Q: The target is the 3H domain protein from Sulfobacillus, possibly just one domain of it: MHERQERQARILDLLQHVPEPIRGEDLARQVGVTRQVVVHEIAILRASGTPILSTPRGYLLNPHPHSHQKAVLSVRHPPDKTATELYTLIDHGLVVKNVMVEHPLYGELSGALELRSRKDVEMFLREVDRAQATLLSSLTDGFHMHTVEYLHLTDLTQALDALKRAGIDVIR

The starting minibinder is: PDEFVEILERVVREEGMGPPALRNLKLMYRHARAKARDLREAARILIGYARRYAERIKGKNPPGYIAYKRLLRRAIRELRRALR

Predicted structure:
């Protein structure tokens, strides 16, 4: 009872003090519990309304609402253009919120990314490589979508043009 | 509506696939439309996408993938017939 509340408070405190994702294994070590307990406590916190995102880089608190606008981009490219795509988007000032695919059997599958910087992209790509993970886009032959945030419409349109120049099919 | 969209809707229905399969094919077609000068070229590009996707479904036998591969092959045949 009190132990659970104390663990949850410690998890929240850790997530609040850093703007970057924290891996479940790191949270577990710092709180003094198993990773399974962290997953369980995160699930309870999310069910109670705490805005915790699960990303390939770990857990983070969802930031406050922004004044940025959102768009959904649909793209297609082979896996070896993933880095180019992501760097292009963030180099134009966009935030890549997620990845989504339209799976022919399961429907929409999605994952939170929250990529805001080249460091975020580097860490994401490293995690995919380390875990030998299959990208969601591989389930749909390279077709996938991103929700992006942008401040100025010209940032978005310039990013789309840059993607096309890089040989990446994109539509909005 | 677009003749090729109608083909996709019919083929998905006749093959017994659900809304996710239709949305998947329509997304491919939207990309083809964005690259094409006209609807007939879009259909040809879509055939290319469907062929590549069907080829990548190799050595796998989840039950739904067999049906989806059959759907892709059927869509290719019907699109080609409409292009004659």
């Amino acid at each position: 009872m009190h132990e659970r509340q104390e663990r949850q408070a410690r998890i929240l405190d850790l997530l609040q003090h850093v703007p970057e994702p924290i891996r479940g294994e790191d949270l577990a070590r710092q709180v003094g519990v198993t990773r399974q307990v962290v997953v369980h406590e995160i699930a309870i916190l999310r069910a109670s309304g705490t805005p915790i995102l699960s990303t390939p880089r770990g857990y983070l608190l969802n930031p406050h609402p922004h004044s940025h606008q959102k768009a959904v981009l649909s793209v297609r490219h082979p896996p070896d253009k993933t880095a180019t795509e992501l760097y292009t988007l963030i180099d134009h000032g966009l935030v890549v919120k997620n990845v989504m695919v339209e799976h022919p059997l399961y429907g929409e599958l999605s994952g939170a990314l929250e990529l805001r910087s080249r460091k975020d992209v580097e860490m994401f790509l490293r995690e995919v490589d380390r875990a030998q993970a299959t990208l969601l886009s591989s389930l749909t032959d390279g077709f996938h979508m991103h929700t992006v945030e942008y401040l100025h419409l010209t940032d978005l349109t310039q990013a789309l043009d840059a993607l096309k120049r890089a040989g990446i099919d994109v539509i909005r | 509506p677009d003749e090729f969209v109608e083909i996709l809707e019919r083929v998905v229905r006749e093959e017994g696939m659900g809304p996710p399969a239709l949305r998947n094919l329509k997304l491919m077609y939207r990309h083809a439309r964005a690259k094409a000068r006209d609807l007939r070229e879009a259909a040809r590009i879509l055939i290319g996408y469907a062929r590549r996707y069907a080829e990548r479904i190799k050595g796998k036998n989840p039950p739904g993938y067999i049906a989806y591969k059959r759907l892709l092959r059927r869509a290719i045949r019907e699109l080609r017939r409409a292009l004659r």

A: All structures and binding outcomes here are predictions, with no experimental affinity data behind them.

Q: The first mutant changes the binder's Pro19 to Ala and Arg52 to His. Pro19 has no lasting target contact, while Arg52, on helix 3, lies near the target's Arg76. What happens?

A: Predicted affinity rises, and this mutant becomes the incumbent. His52 hydrogen bonds to the target's Arg76 and Asp141, and the binder's Tyr53 gains a backbone hydrogen bond to Asp141. Ala19 makes no steady contact. Relief of repulsion between the arginines may help, but neither mutation is tested alone.

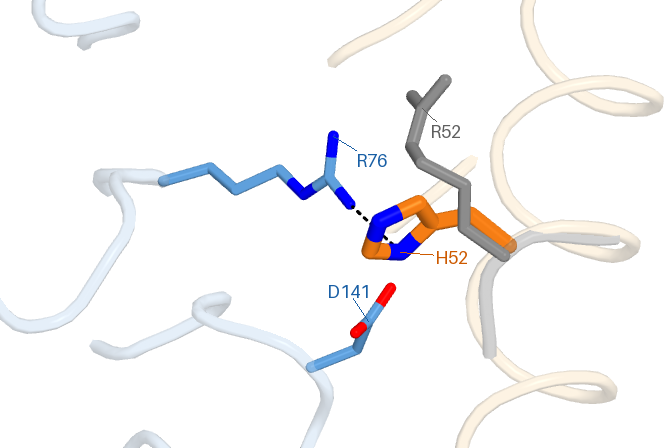
Arg52 to His beside Arg76 and Asp141, with the old side chain gray, the new one orange and target residues blue. These views use one predicted model apiece and draw its polar contacts as dashes; the text counts only contacts that most of the models share.

Q: What about His52 to Arg with Tyr53 to Asp? His52 bonds to the target's Arg76 and Asp141, while Tyr53 rests against Thr140 and Asp141 and hydrogen bonds to Leu139's backbone.

A: Predicted affinity is about level, so the incumbent stays. Asp53 only grazes Asp141, and several contacts elsewhere disappear. Arg52 again faces Arg76 but forms a salt bridge with Asp141, and the binder's Arg56 takes over the bond to Leu139, which may compensate.

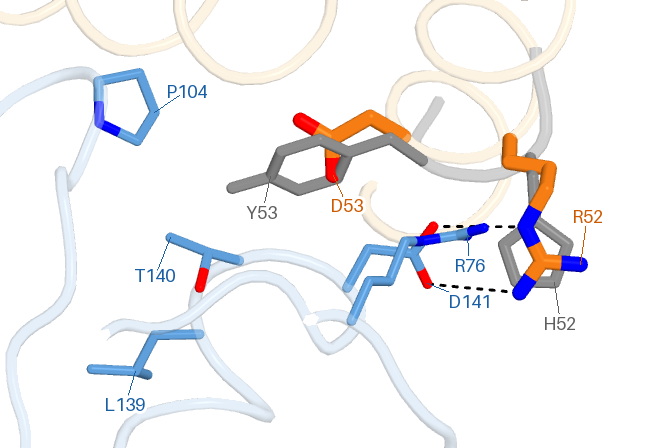
Tyr53 to Asp and His52 to Arg, with the target's Arg76, Leu139, Thr140 and Asp141.

Q: On binder helix 2, Arg23 forms a salt bridge with the target's Glu102, and Lys35 forms one with its Asp169. How do Arg23 to Ser and Lys35 to Arg fare together?

A: They bring a large predicted loss, and the binder cannot be placed reliably. Serine is short and uncharged, and arginine changes the shape of the charge offered to Asp169, so either could be responsible.

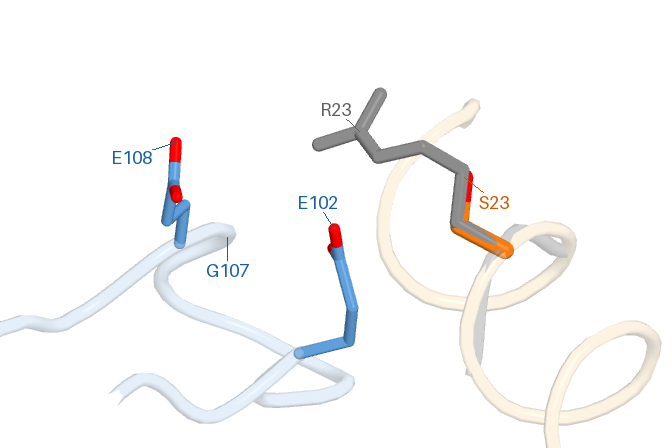
Arg23 to Ser near the target's Glu102, with the mutant overlaid on the earlier design's pose.

Q: Suppose His52 to Arg comes with Tyr65 to Phe. His52 bonds to the target's Arg76 and Asp141. Tyr65, on binder helix 4, touches the target's His103 and Leu105 and hydrogen bonds to His103.

A: The modelled interaction gets weaker. Phe65 keeps the packing but has no hydroxyl for the hydrogen bond. Arg52 again pairs with Asp141 close to Arg76, and Tyr53 loses its backbone bond to Asp141. The missing hydroxyl is a plausible cause, though its effect is not isolated.

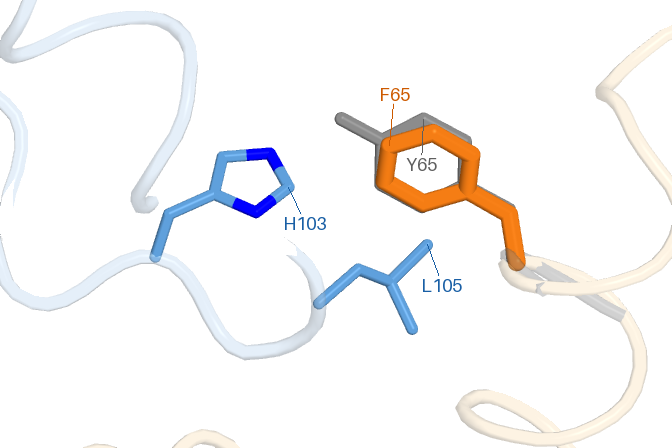
Tyr65 to Phe beside the target's His103 and Leu105.

Q: The binder's Arg30 lies against the target's Ile171, which Ala34 only brushes. What comes of Arg30 to Met with Ala34 to Ile?

A: The mutant scores far below the incumbent, with no trustworthy predicted placement. Hydrophobic side chains might seem suited to an isoleucine, but branched Ile34 may crowd it, or Arg30's polar end may be missed.

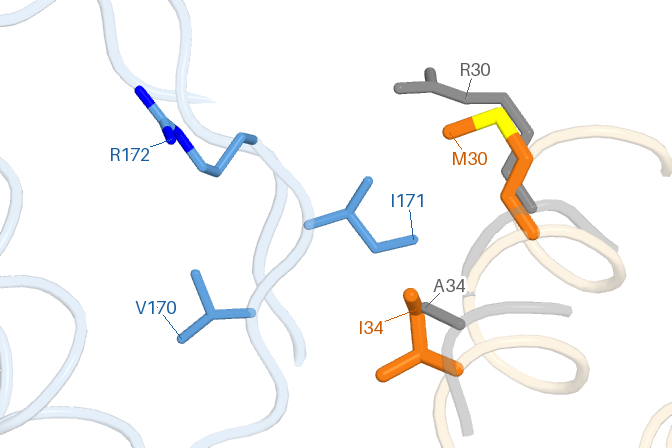
Arg30 to Met and Ala34 to Ile near the target's Val170, Ile171 and Arg172.

Q: And Asn24 to Gln? This binder asparagine hydrogen bonds to the backbone of the target's Glu102 and touches Pro104.

A: Predicted affinity hardly moves, and the incumbent stays. The longer Gln24 still touches Pro104 but drops the hydrogen bond, and the binder's Leu27 loses contact with Glu102. Those contacts appear dispensable here.

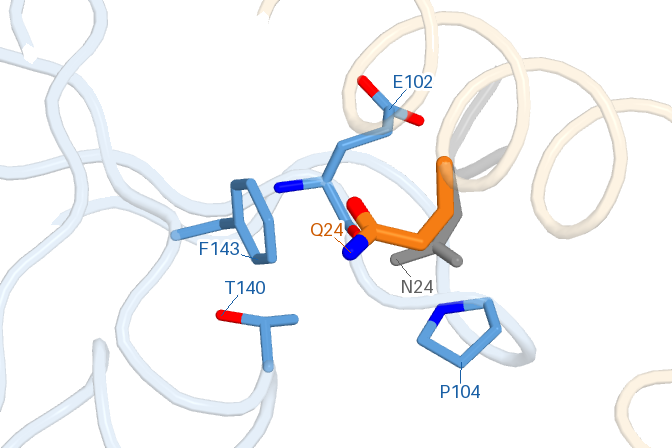
Asn24 to Gln among the target's Glu102, Pro104, Thr140 and Phe143.

Q: The binder's Ala21 makes a backbone-to-backbone hydrogen bond with the target's Pro104. What does Ala21 to Val do?

A: It gives a predicted loss. Val21 keeps the bond and adds packing against Pro104, but the binder's Tyr53 loses its hydrogen bonds to Leu139 and Asp141, and Leu27 leaves Glu102. The extra bulk probably nudges the binder out of its fit.

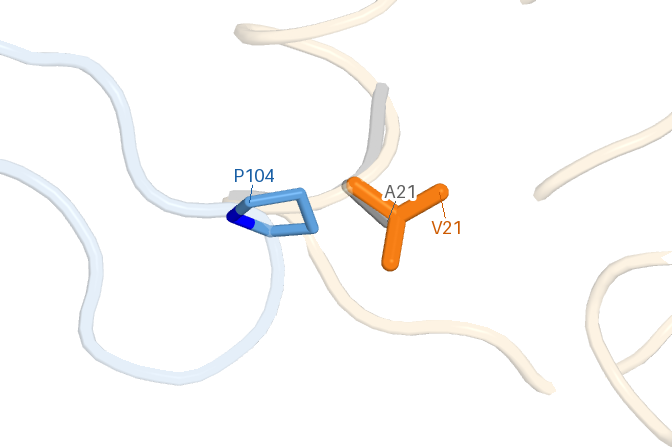
Ala21 to Val beside the target's Pro104.

Q: Next is Lys35 to His, where the binder's lysine lies against the target's Asp169 in a salt bridge.

A: Predicted affinity falls steeply. His35 still touches Asp169 and hydrogen bonds to it, but the salt bridge is gone, as is Tyr53's backbone bond to Asp141. Histidine is shorter and mostly neutral, which suggests that this site needs lysine's charge and reach.

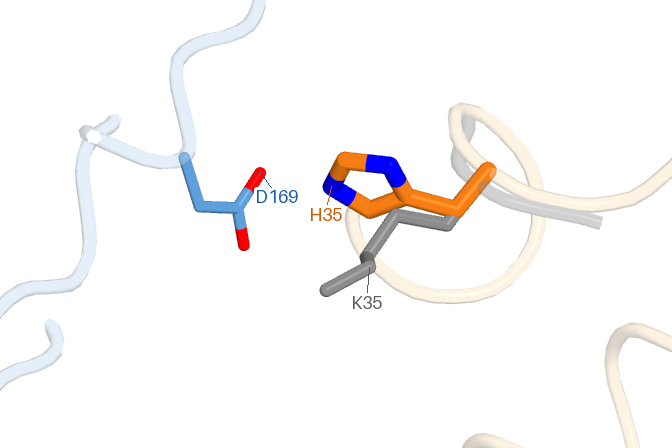
Lys35 to His beside the target's Asp169.

Q: How about Tyr65 to Lys, replacing the binder ring that bonds to the target's His103 and leans on Leu105?

A: This scores below the incumbent. Lys65 loses His103 and scarcely reaches Leu105. A flexible, charged chain seems a poor substitute for a ring that offers both a broad surface and a hydroxyl.

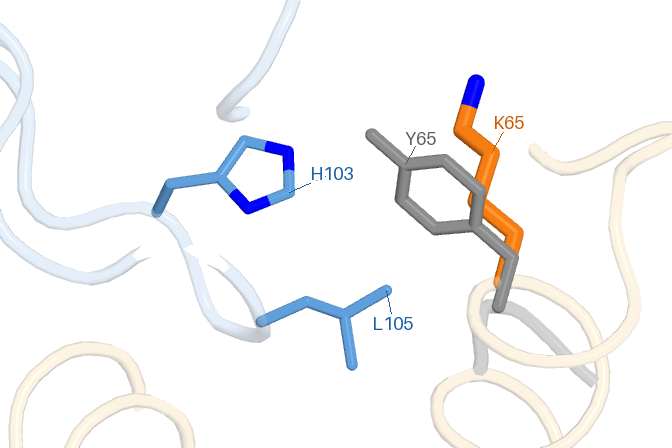
Tyr65 to Lys near the target's His103 and Leu105.

Q: Consider Met17 to Ile with Lys35 to Ile. Met17, in a binder loop, skims the target's Leu105, and Lys35 pairs with its Asp169.

A: The predicted loss is large, and the binding position becomes uncertain. Isoleucine cannot form a salt bridge, so position 35 is the likelier cause given the histidine result, although Ile17 may contribute.

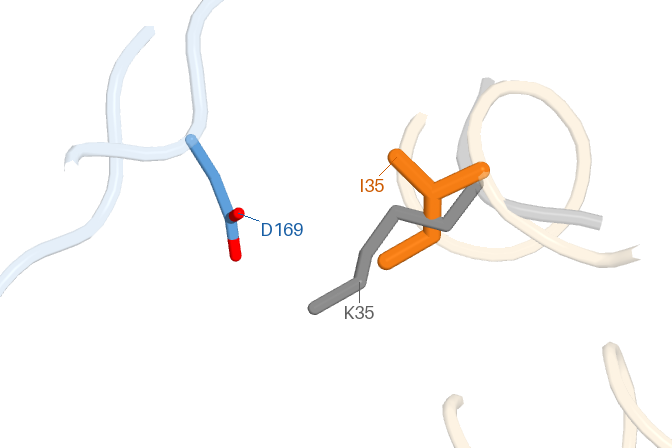
Lys35 to Ile near the target's Asp169, with the mutant overlaid on the earlier design's pose.

Q: Pro62, in the binder loop before helix 4, makes only glancing contact with the target's Tyr106. What follows from Pro62 to Asp?

A: There is a predicted gain, and this mutant is the new incumbent. Asp62 has no lasting target contact. Tyr53 loses its backbone bond to Asp141, and Tyr65 packs less against His103 while keeping its hydrogen bond. The contacts don't explain the gain; aspartate may simply suit the loop or the start of the helix.

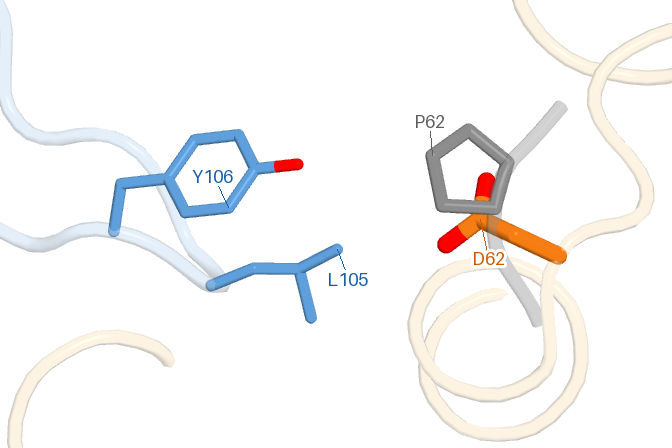
Pro62 to Asp near the target's Leu105 and Tyr106.

Q: Now take Ala21 to Met with Tyr65 to Leu. The binder's Ala21 has its backbone bond to the target's Pro104, and Tyr65 bonds to His103 and touches Leu105.

A: The modelled interaction weakens. Met21 keeps the backbone bond and presses against Pro104, while Leu65 retains Leu105 but cannot bond to His103. Both echo earlier losses, through added bulk and a missing hydroxyl, but their shares cannot be separated.

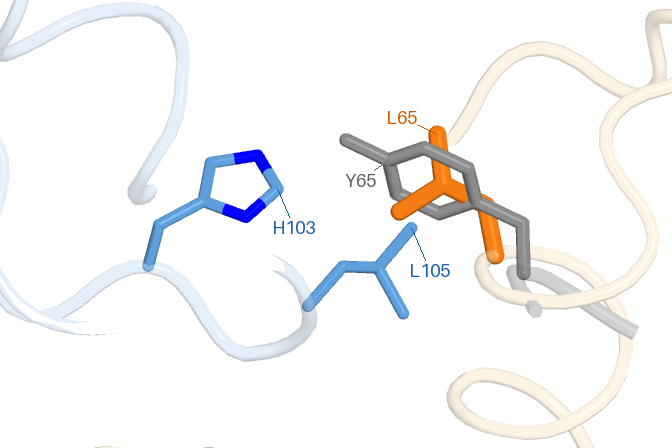
Tyr65 to Leu beside the target's His103 and Leu105.

Q: What of Arg30 to His with Tyr53 to Ser? The binder's Arg30 rests on the target's Ile171, and Tyr53 covers Thr140 and Asp141 while bonding to Leu139's backbone.

A: The mutant scores about even with the incumbent, which stays. His30 has little contact with Ile171. Ser53 gives up Leu139 and Thr140 but hydrogen bonds to Asp141, including through the backbone. Those bonds may offset the lost ring.

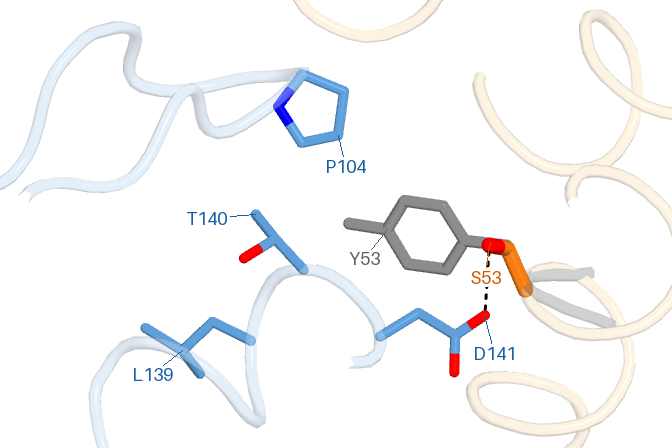
Tyr53 to Ser near the target's Leu139, Thr140 and Asp141.

Q: The binder's Tyr68, on helix 4, sits against the target's Pro104. Does Tyr68 to Phe make a difference?

A: Predicted affinity is essentially unchanged, and the incumbent is kept. Phe68 meets Pro104 as tyrosine does. Aromatic rings stack well on proline, and this hydroxyl appears to add little.

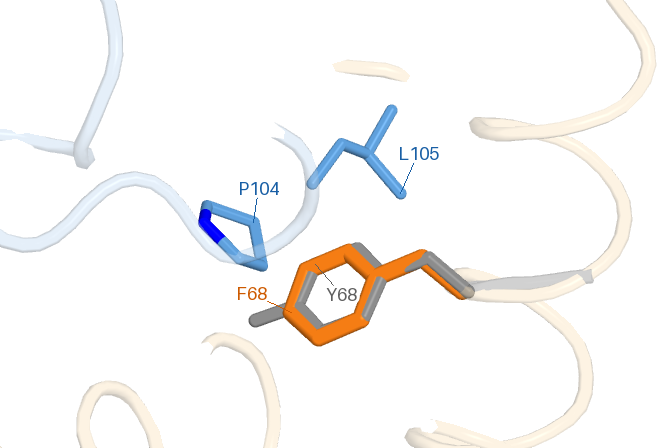
Tyr68 to Phe beside the target's Pro104 and Leu105.

Q: Another mutant pairs Lys35 to Ala with Gly64 to Leu. The binder's Lys35 bridges to the target's Asp169, and Gly64 only just reaches its Leu105.

A: Predicted affinity drops sharply. Ala35 makes no steady contact. Leu64 settles against the target's Leu105 and Tyr106, but Tyr65 loses its hydrogen bond to His103. The missing salt bridge fits the other losses involving position 35, and crowding by Leu64 may add to it.

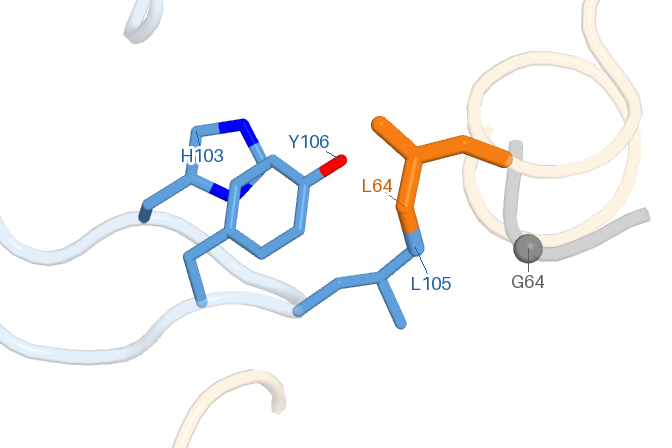
Gly64 to Leu near the target's His103, Leu105 and Tyr106.

Q: And Asp62 to Phe, at the binder loop position that has no lasting target contact?

A: It scores far below the incumbent. Phe62 finds no steady partner either, so the contacts offer no explanation. A large hydrophobic ring may suit this loop less well than proline or aspartate.

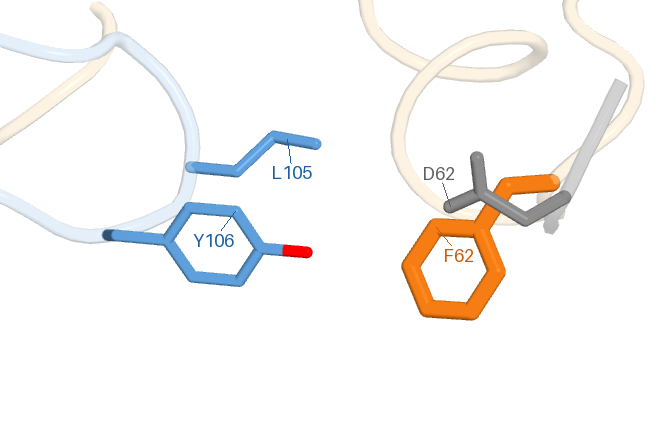
Asp62 to Phe near the target's Leu105 and Tyr106.

Q: Which design comes out best overall?

A: The one carrying Pro19 to Ala, Arg52 to His and Pro62 to Asp. It shows a large predicted gain over the start, with a confidently modelled interface.

Its sequence is: PDEFVEILERVVREEGMGAPALRNLKLMYRHARAKARDLREAARILIGYARHYAERIKGKNDPGYIAYKRLLRRAIRELRRALR

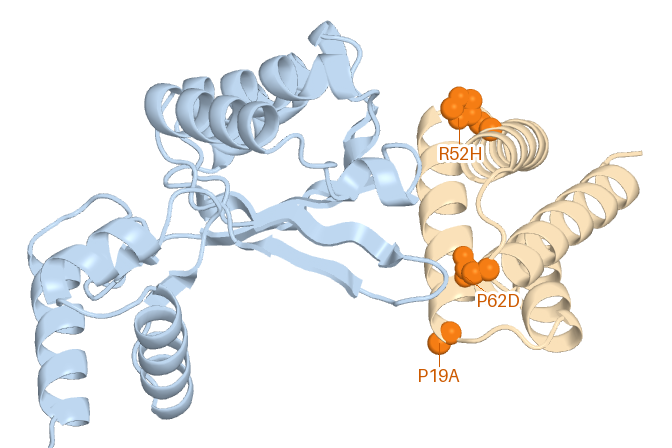
The final complex, with the target pale blue, the binder pale orange and side chains that differ from the start as orange spheres.

Q: What does this target want from a binder?

A: The predictions favor lysine at binder position 35, paired with the target's Asp169; every mutant replacing it shows a large predicted loss, even one with arginine, though only histidine is tested alone. Also on helix 2, Arg23 pairs with the target's Glu102, and His31, never varied, bonds to Ser74 and contacts Val75, Phe143 and Ile171.

Around the target's loop from His103 to Leu105, they favor a small residue at binder position 21, an aromatic ring at 68, and tyrosine at 65, apparently for both ring and hydroxyl. Near the target's Asp141, the best design places His52, while binder position 53 tolerates small polar residues in the combinations tried. Position 24 accepts either amide, and loop position 62 prefers aspartate despite having no steady partner.

The predictions argue against removing the charge at 35, enlarging 21, dropping the hydroxyl at 65, placing phenylalanine at 62, or combining Met30 with Ile34. Added hydrophobic contact is no assurance of higher predicted affinity against this target.